Student: A tryptophan sits in this site on a GCN5 family acetyltransferase from Pseudomonadota.

The target sequence: MHTIRHSERKDIEQIRQLYAEPSNYSATLQGPHPSTELWEARLSQNNAGAISLVAVSGEEILGQLGLHIEQNPRRKHVAAIGMGVKTNARRQGVGDALMLAAIEIAEQWQAISRIELSVYTDNLAALALYEKHGFIKEGLCKNYAFKNGQYVDVYMMARCKTA

The starting minibinder: MEILKKGEVKEITWEEALKLVEEKLEELRKEDPNWRPFLLILDDGEKYILYVYFIFNDEGNVHTYRAILKKGEGGMAYFTNSVEEIKEILKKL

Predicted complex (target, then binder):
């Protein structure tokens, strides 16, 4: 049985390697050669409102999800998600499990009623995952990012907990 | 076979709860082998809050079981399928 837990300092190198995979850094805003120092800073316990989850099998990290709670008092009900799954661990339910865990933590323990994300319009697998978990497209952002020599569009998506 | 009635809380060892969960998973897999189990572990230093997800990959179907396990109490757990019961138990702890 695979487990999902908060990330720990020992996980940093495997998380860096996860986002160094071409399919992961090309599908996110991560650079192609991320440093260990960059990831140490992002996963520091000093980053208020940041929750980092890992899906693990034994000592191997199969995926990571960041849940970033808004710190502005008028937006404390809002969080944003970023995630990646190891290329050789895809289609094993890892993305679904990370998403369920993040939604459980956000909605039941952090009083979040709106979860946001952005996704490249050509990332059909991620779109399917998010729609399955109740995310709805709220907008199209043209030329949102630069990827592989081209400007790319994103969908802004959100899941809102109903009262 | 349902291992918990709606809103039921069983006070059993986590080992016993896992046996029930595994039996349910094998029942589900008889109909479709694509059911996959995941364990979410939340650790606050004194207790575990545990969620078992059975995920039917690509379909979005999920079964969820919940438990609270106090550390150092012989592996005894409160085992339920109810979000509301977990919250009520945590207020008492």
């Amino acid at each position: 049985m695979h487990t999902i837990r908060h990330s720990e300092r020992k996980d940093i190198e495997q998380i860096r390697q996860l986002y160094a995979e071409p399919s992961n850094y090309s599908a996110t805003l991560q650079g192609p050669h991320p440093s260990t120092e960059l990831w140490e800073a992002r996963l520091s316990q000093n980053n208020a409102g940041a929750i980092s989850l890992v899906a693990v099998s034994g000592e191997e990290i199969l995926g990571q999800l960041g849940l970033h709670i808004e710190q502005n008092p008028r937006r404390k009900h809002v969080a944003a998600i970023g995630m990646g799954v190891k290329t050789n661990a895809r289609r094993q339910g890892v993305g679904d499990a990370l998403m369920l865990a993040a939604i459980e933590i956000a909605e039941q323990w952090q009083a979040i009623s709106r979860i946001e994300l952005s996704v490249y319009t050509d990332n059909l697998a991620a779109l399917a995952l998010y729609e399955k978990h109740g995310f709805i497209k709220e907008g199209l952002c043209k030329n949102y990012a630069f990827k592989n020599g081209q400007y790319v569009d994103v969908y802004m998506m959100a899941r809102c907990k109903t009262a | 076979m349902e291992i918990l009635k709606k809103g039921e809380v069983k006070e059993i060892t986590w080992e016993e709860a896992l046996k029930l969960v595994e039996e349910k998973l094998e029942e589900l897999r008889k109909e479709d082998p694509n059911w996959r189990p995941f364990l979410l572990i939340l650790d606050d230093g004194e207790k575990y809050i545990l969620y078992v997800y059975f995920i039917f990959n690509d379909e979005g179907n999920v079964h969820t079981y919940r438990a609270i396990l106090k550390k150092g109490e012989g592996g005894m757990a409160y085992f339920t399928n109810s979000v509301e019961e977990i919250k009520e138990i945590l207020k008492k702890l």

How do they meet?

Tutor: A binder strand pairs with the target's His2 and Ile4, while side chains cover its helix from Val94 to Trp109. All structures and outcomes here come from prediction, not experiment. Swaps are in the binder; residues with three-letter names are the target's unless marked otherwise.

Student: The first design has I49F, V62I and V83H. The old residues touch Trp109, Leu100 and, faintly, Gln108, respectively. What happens?

Tutor: Predicted affinity decreases. The histidine rests against Gln108, but binder Lys87 loses its hydrogen bond there, and binder Tyr51 its bond to Glu104. Added bulk may displace these partners.

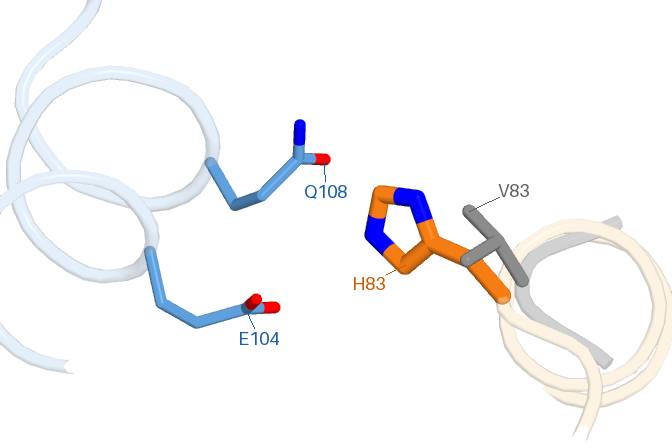
V83H near Glu104 and Gln108, old binder overlaid on the new pose: old side chain gray, new orange, target blue. Here and below, any dashes link polar atoms that lie close in one sampled model; a bond that most other predictions lack is treated as absent in the text.

Student: Y51N, I55K and R66K? The tyrosine hydrogen-bonds to Glu104 and Trp109, the isoleucine covers Asp96, Ala97 and Leu100, and the arginine pairs with Glu104.

Tutor: The design falls far behind in the prediction, with no reliable placement. Putting charge against Ala97 and Leu100 may contribute.

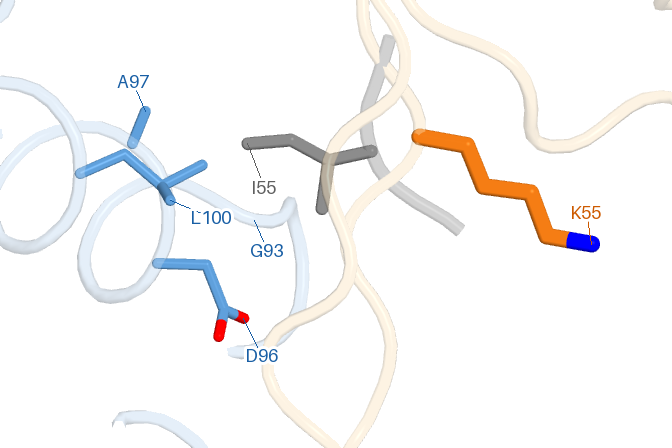
I55K overlaid on the earlier pose, near Asp96, Ala97 and Leu100.

Student: L42I, F54H and V83S? The leucine touches Ile105 and Trp109, the phenylalanine has no lasting contact, and the valine grazes Gln108.

Tutor: Predicted affinity increases greatly, and this becomes the parent sequence. The binder shifts: isoleucine keeps Ile105, histidine reaches Leu100, and serine hydrogen-bonds to Gln108. A small hydroxyl plausibly suits that amide, though no swap can take sole credit.

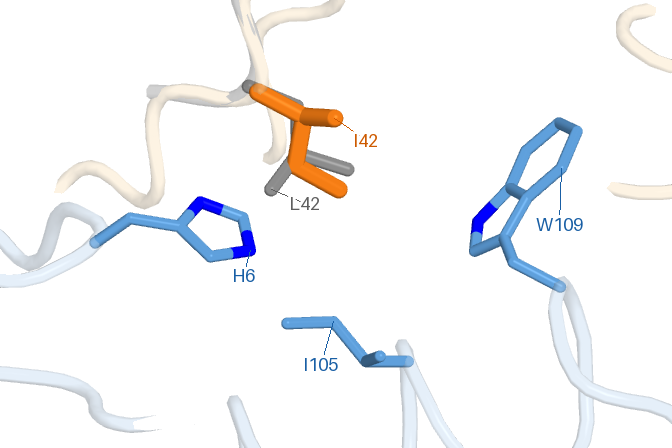
L42I beside Ile105 and Trp109.

Student: D58G, S83N and K87L? The aspartate's backbone bonds to Lys132; serine and lysine both hydrogen-bond to Gln108.

Tutor: By the model, this is much less likely to bind, and no clear pose emerges. Leucine cannot replace lysine's hydrogen bond, and glycine may loosen the loop.

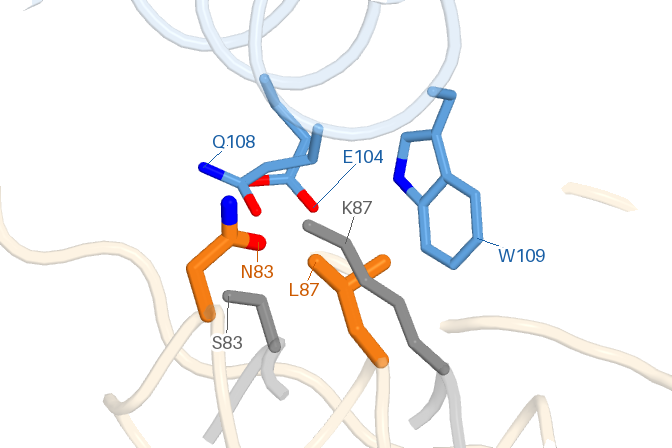
K87L and S83N overlaid on the earlier pose, near Gln108 and Trp109.

Student: R36E, F38M and L40T? The arginine bonds to Arg91's backbone, the phenylalanine lies among His2, Ile4, Gly93, Val94 and Ala97, and the leucine touches Ile4, Ala101, Glu104 and Ile105.

Tutor: They are predicted to be strongly deleterious. Glutamate finds no steady partner, methionine trades His2, Gly93 and Val94 for Leu100, and threonine keeps only Ile4 and Ala101. The groove between target strand and helix is probably less well filled.

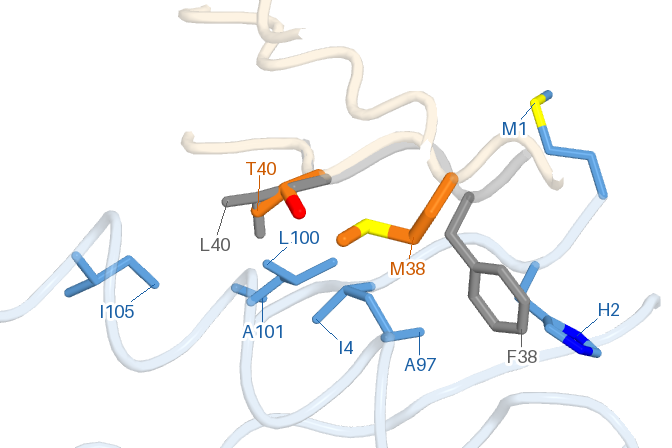
F38M and L40T with Ile4, Ala97 and Ala101.

Student: F38L, L50K and F56V? Position 38 occupies that groove, 50 touches Trp109, and 56 covers Gly93, Asp96, Ala97 and Leu100.

Tutor: Predicted affinity drops sharply, leaving the pose uncertain. Smaller side chains may not replace the rings, and lysine may suit Trp109 poorly here.

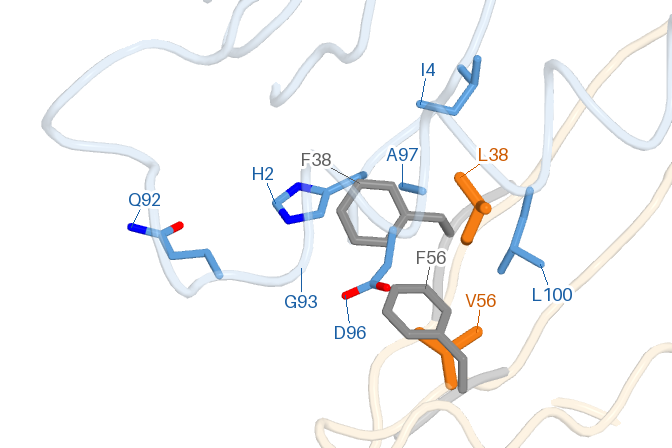
F38L and F56V with Ile4, Gly93 and Ala97.

Student: F38Q, V52R and S83T? These replace the groove's ring, a valine against Glu104, and the serine bonded to Gln108.

Tutor: This comes out far behind in the prediction. Arginine gains a salt bridge to Glu104, but glutamine touches only Ala97, and threonine leaves Gln108 for Trp109. The charge pair apparently cannot repay those losses.

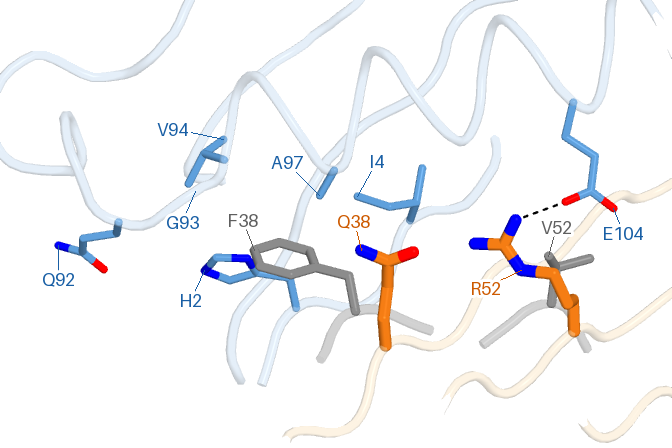
F38Q and V52R with Ala97 and Glu104.

Student: F38I, F56L and R66Q, changing both rings over Gly93 and Ala97 and the arginine paired with Glu104?

Tutor: Binding becomes much less likely, by the model, with no dependable pose. Hydrophobicity alone may not substitute for flat rings, although removing the charge could also matter.

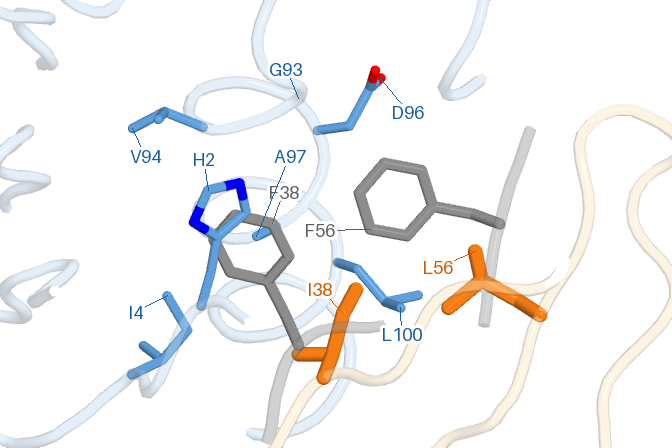
F38I and F56L with Gly93, Ala97 and Leu100.

Student: R36H, I41S and K87A? The arginine contacts Arg91 and Gln92, the isoleucine Thr3 and Ile4, and the lysine Gln108 and Trp109.

Tutor: Predicted affinity decreases steeply. Serine retains the backbone bond to Ile4 but loses Thr3, histidine only brushes Gln92, and alanine has no steady contact. Shorter side chains probably cannot reach the site's ends.

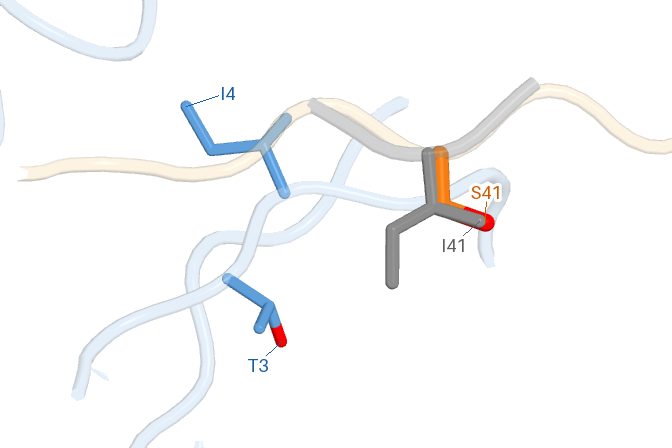
I41S beside Thr3 and Ile4.

Student: R36Y, L40R and F56I? The old residues bond to Arg91, bridge Ile4 and the helix, and cover the patch from Gly93 to Leu100.

Tutor: The prediction puts this far behind. The new arginine pairs with Glu104, but tyrosine lacks the Arg91 bond, isoleucine misses Gly93 and Leu100, and binder Ile41 loses its backbone bond to Ile4. A long charged side chain may disturb the strand pairing.

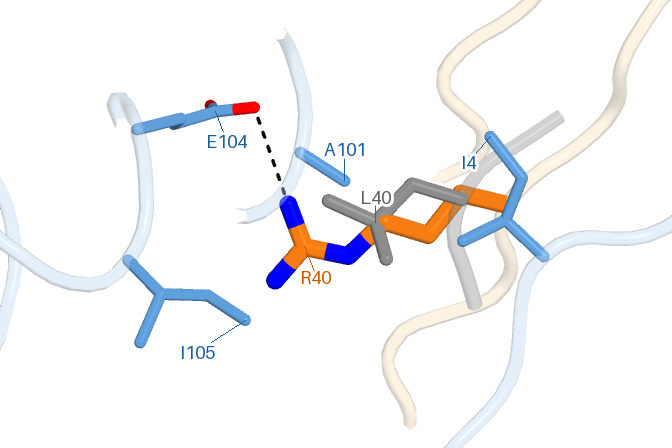
L40R among Ile4, Ala101, Glu104 and Ile105.

Student: F38Y, R66N and E84Q? Position 38 fills the groove, 66 pairs with Glu104, and 84 has no regular partner.

Tutor: Together they are predicted to be deleterious. Tyrosine keeps the ring's contacts and adds a bond to Gln92's backbone, but asparagine misses Glu104, and binder Ser83 releases Gln108. Those losses may outweigh the gain.

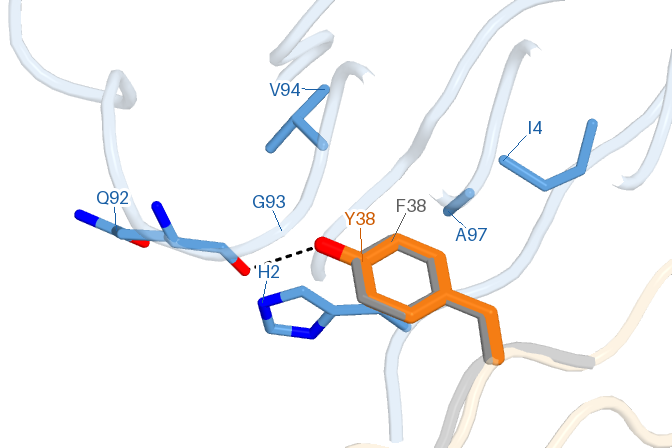
F38Y with Ile4, Gln92 and Ala97.

Student: I42L, H54F and F56I? The first two restore starting residues at positions touching Ile105 and Leu100; the third replaces a ring over Ala97.

Tutor: Predicted affinity falls greatly. The binder shifts and leucine regains Trp109, but positions 54 and 56 both disengage. Their hold around Leu100 may help set the parent sequence's pose.

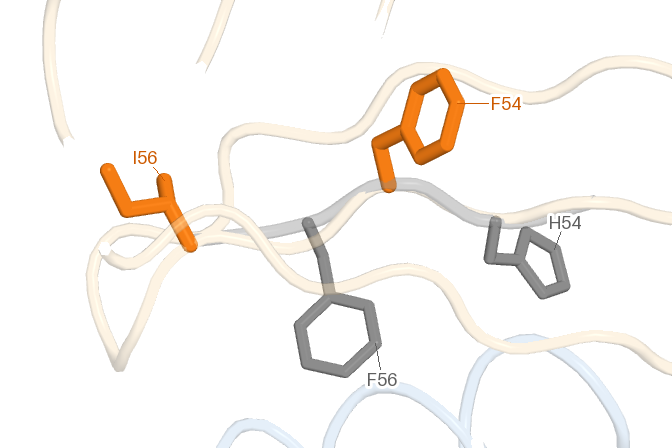
F56I and H54F, with the old binder overlaid on the new pose.

Student: L18Q, H54R and G60L? The leucine grazes Met1, the histidine touches Leu100, and the glycine skims Lys132.

Tutor: The model finds this far less likely to bind and cannot place it reliably. No contacts explain why, though charge beside Leu100 or bulk replacing glycine could interfere.

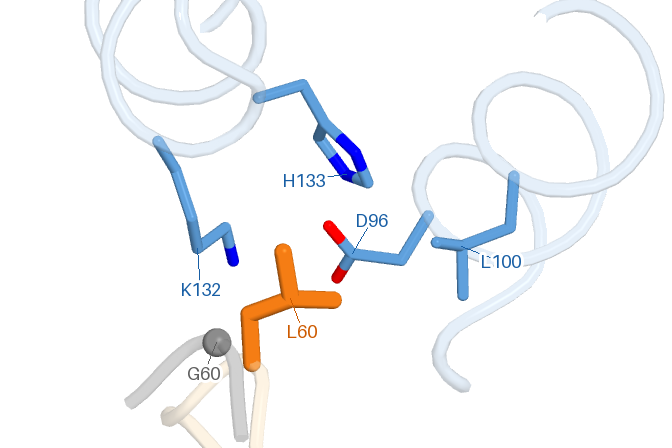
G60L near Asp96, Leu100 and Lys132.

Student: R36M, F38R and I42F, at the Arg91 bond, the groove and the Ile105 contact?

Tutor: They are predicted to be severely deleterious, and the pose is unresolved. Burying arginine in the largely nonpolar groove is one plausible cause.

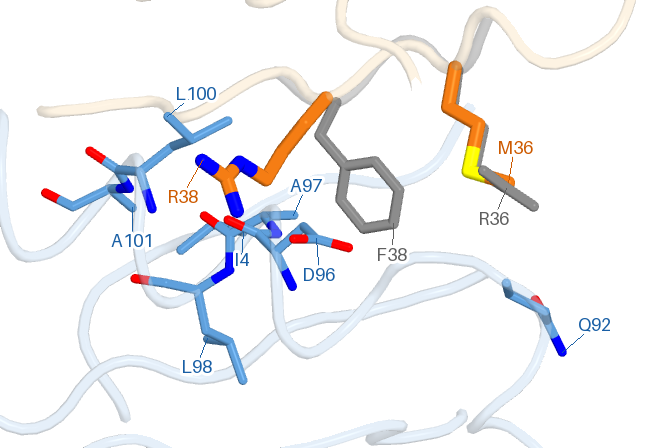
F38R and R36M overlaid on the earlier pose, near Ile4, Gln92 and Ala97.

Student: P37L, I41V and R66Y? The proline brushes His2, the isoleucine contacts Thr3 and Ile4, and the arginine pairs with Glu104.

Tutor: This comes out ahead in the prediction and becomes the parent sequence. Tyrosine lies against Glu104 and hydrogen-bonds to it, valine loses Thr3 but keeps the Ile4 backbone bond, and leucine still only brushes His2. Binder Lys87 gains a bond to Gln108's backbone. Tyrosine's fit may help, as may removing proline from a strand.

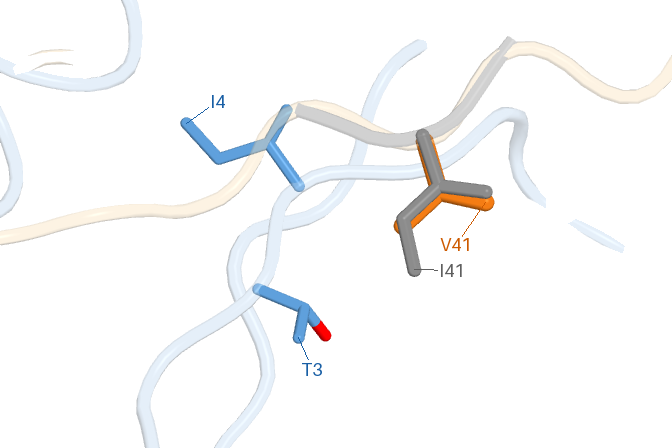
I41V beside Thr3 and Ile4.

Student: Y48R, F56Y and Y66F? Position 48 has no lasting contact, 56 covers the Ala97 patch, and 66 bonds to Glu104.

Tutor: Predicted affinity decreases sharply. Phenylalanine scarcely reaches Glu104, the new tyrosine bonds to Gly93's backbone but leaves Ala97, and binder Ser83 loses its Gln108 bond. A hydroxyl may be useful at 66 and intrusive at 56, but the swaps are not separated.

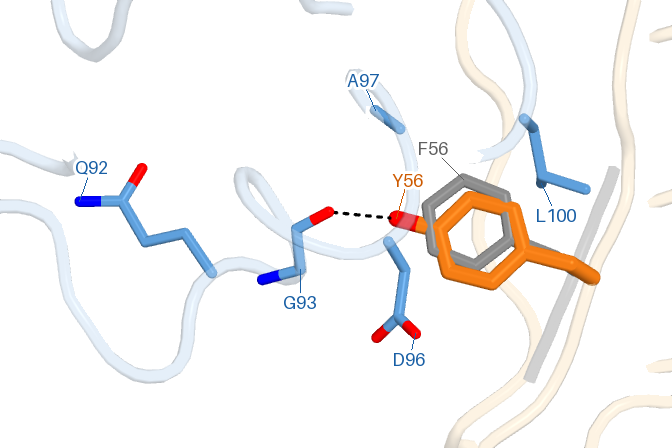
F56Y with Gly93, Asp96, Ala97 and Leu100.

Student: Which design is best overall?

Tutor: The one carrying L42I, F54H, V83S, P37L, I41V and R66Y, far ahead of the start in the prediction.

Its sequence: MEILKKGEVKEITWEEALKLVEEKLEELRKEDPNWRLFLLVIDDGEKYILYVYHIFNDEGNVHTYYAILKKGEGGMAYFTNSSEEIKEILKKL

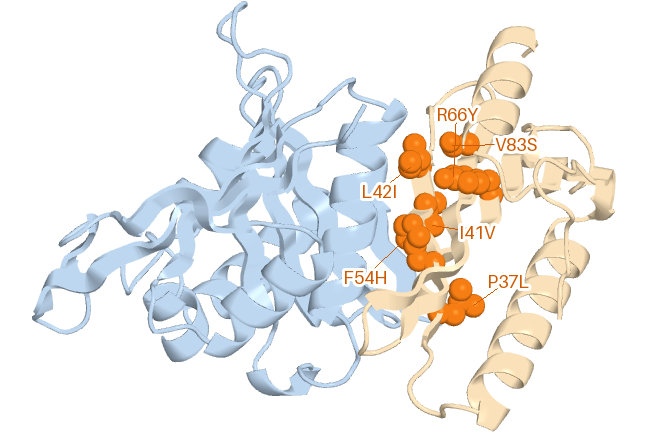
The final complex, target pale blue and binder pale orange, with side chains changed from the start as orange spheres.

Student: What does this target want from a binder?

Tutor: The predictions favor a strand whose backbone, at binder positions 39 and 41, pairs with the target's His2 and Ile4. Beside it, binder Phe38 and Leu40 fill the groove, binder Phe56 covers the small Gly93 and Ala97 of the target, and binder His54 meets the target's Leu100. Nonpolar side chains at binder positions 50, 86 and 90 rest against Trp109.

Around that core they favor hydrogen bonds: binder Arg36 to the target's Arg91 backbone, binder Tyr66 to its Glu104, and binder Ser83 and Lys87 to its Gln108. Because swaps come in groups, each preference is an inference. The predictions argue against replacing the rings at 38 and 56 with aliphatic or polar chains, putting charge into the groove, or giving up packing for a salt bridge.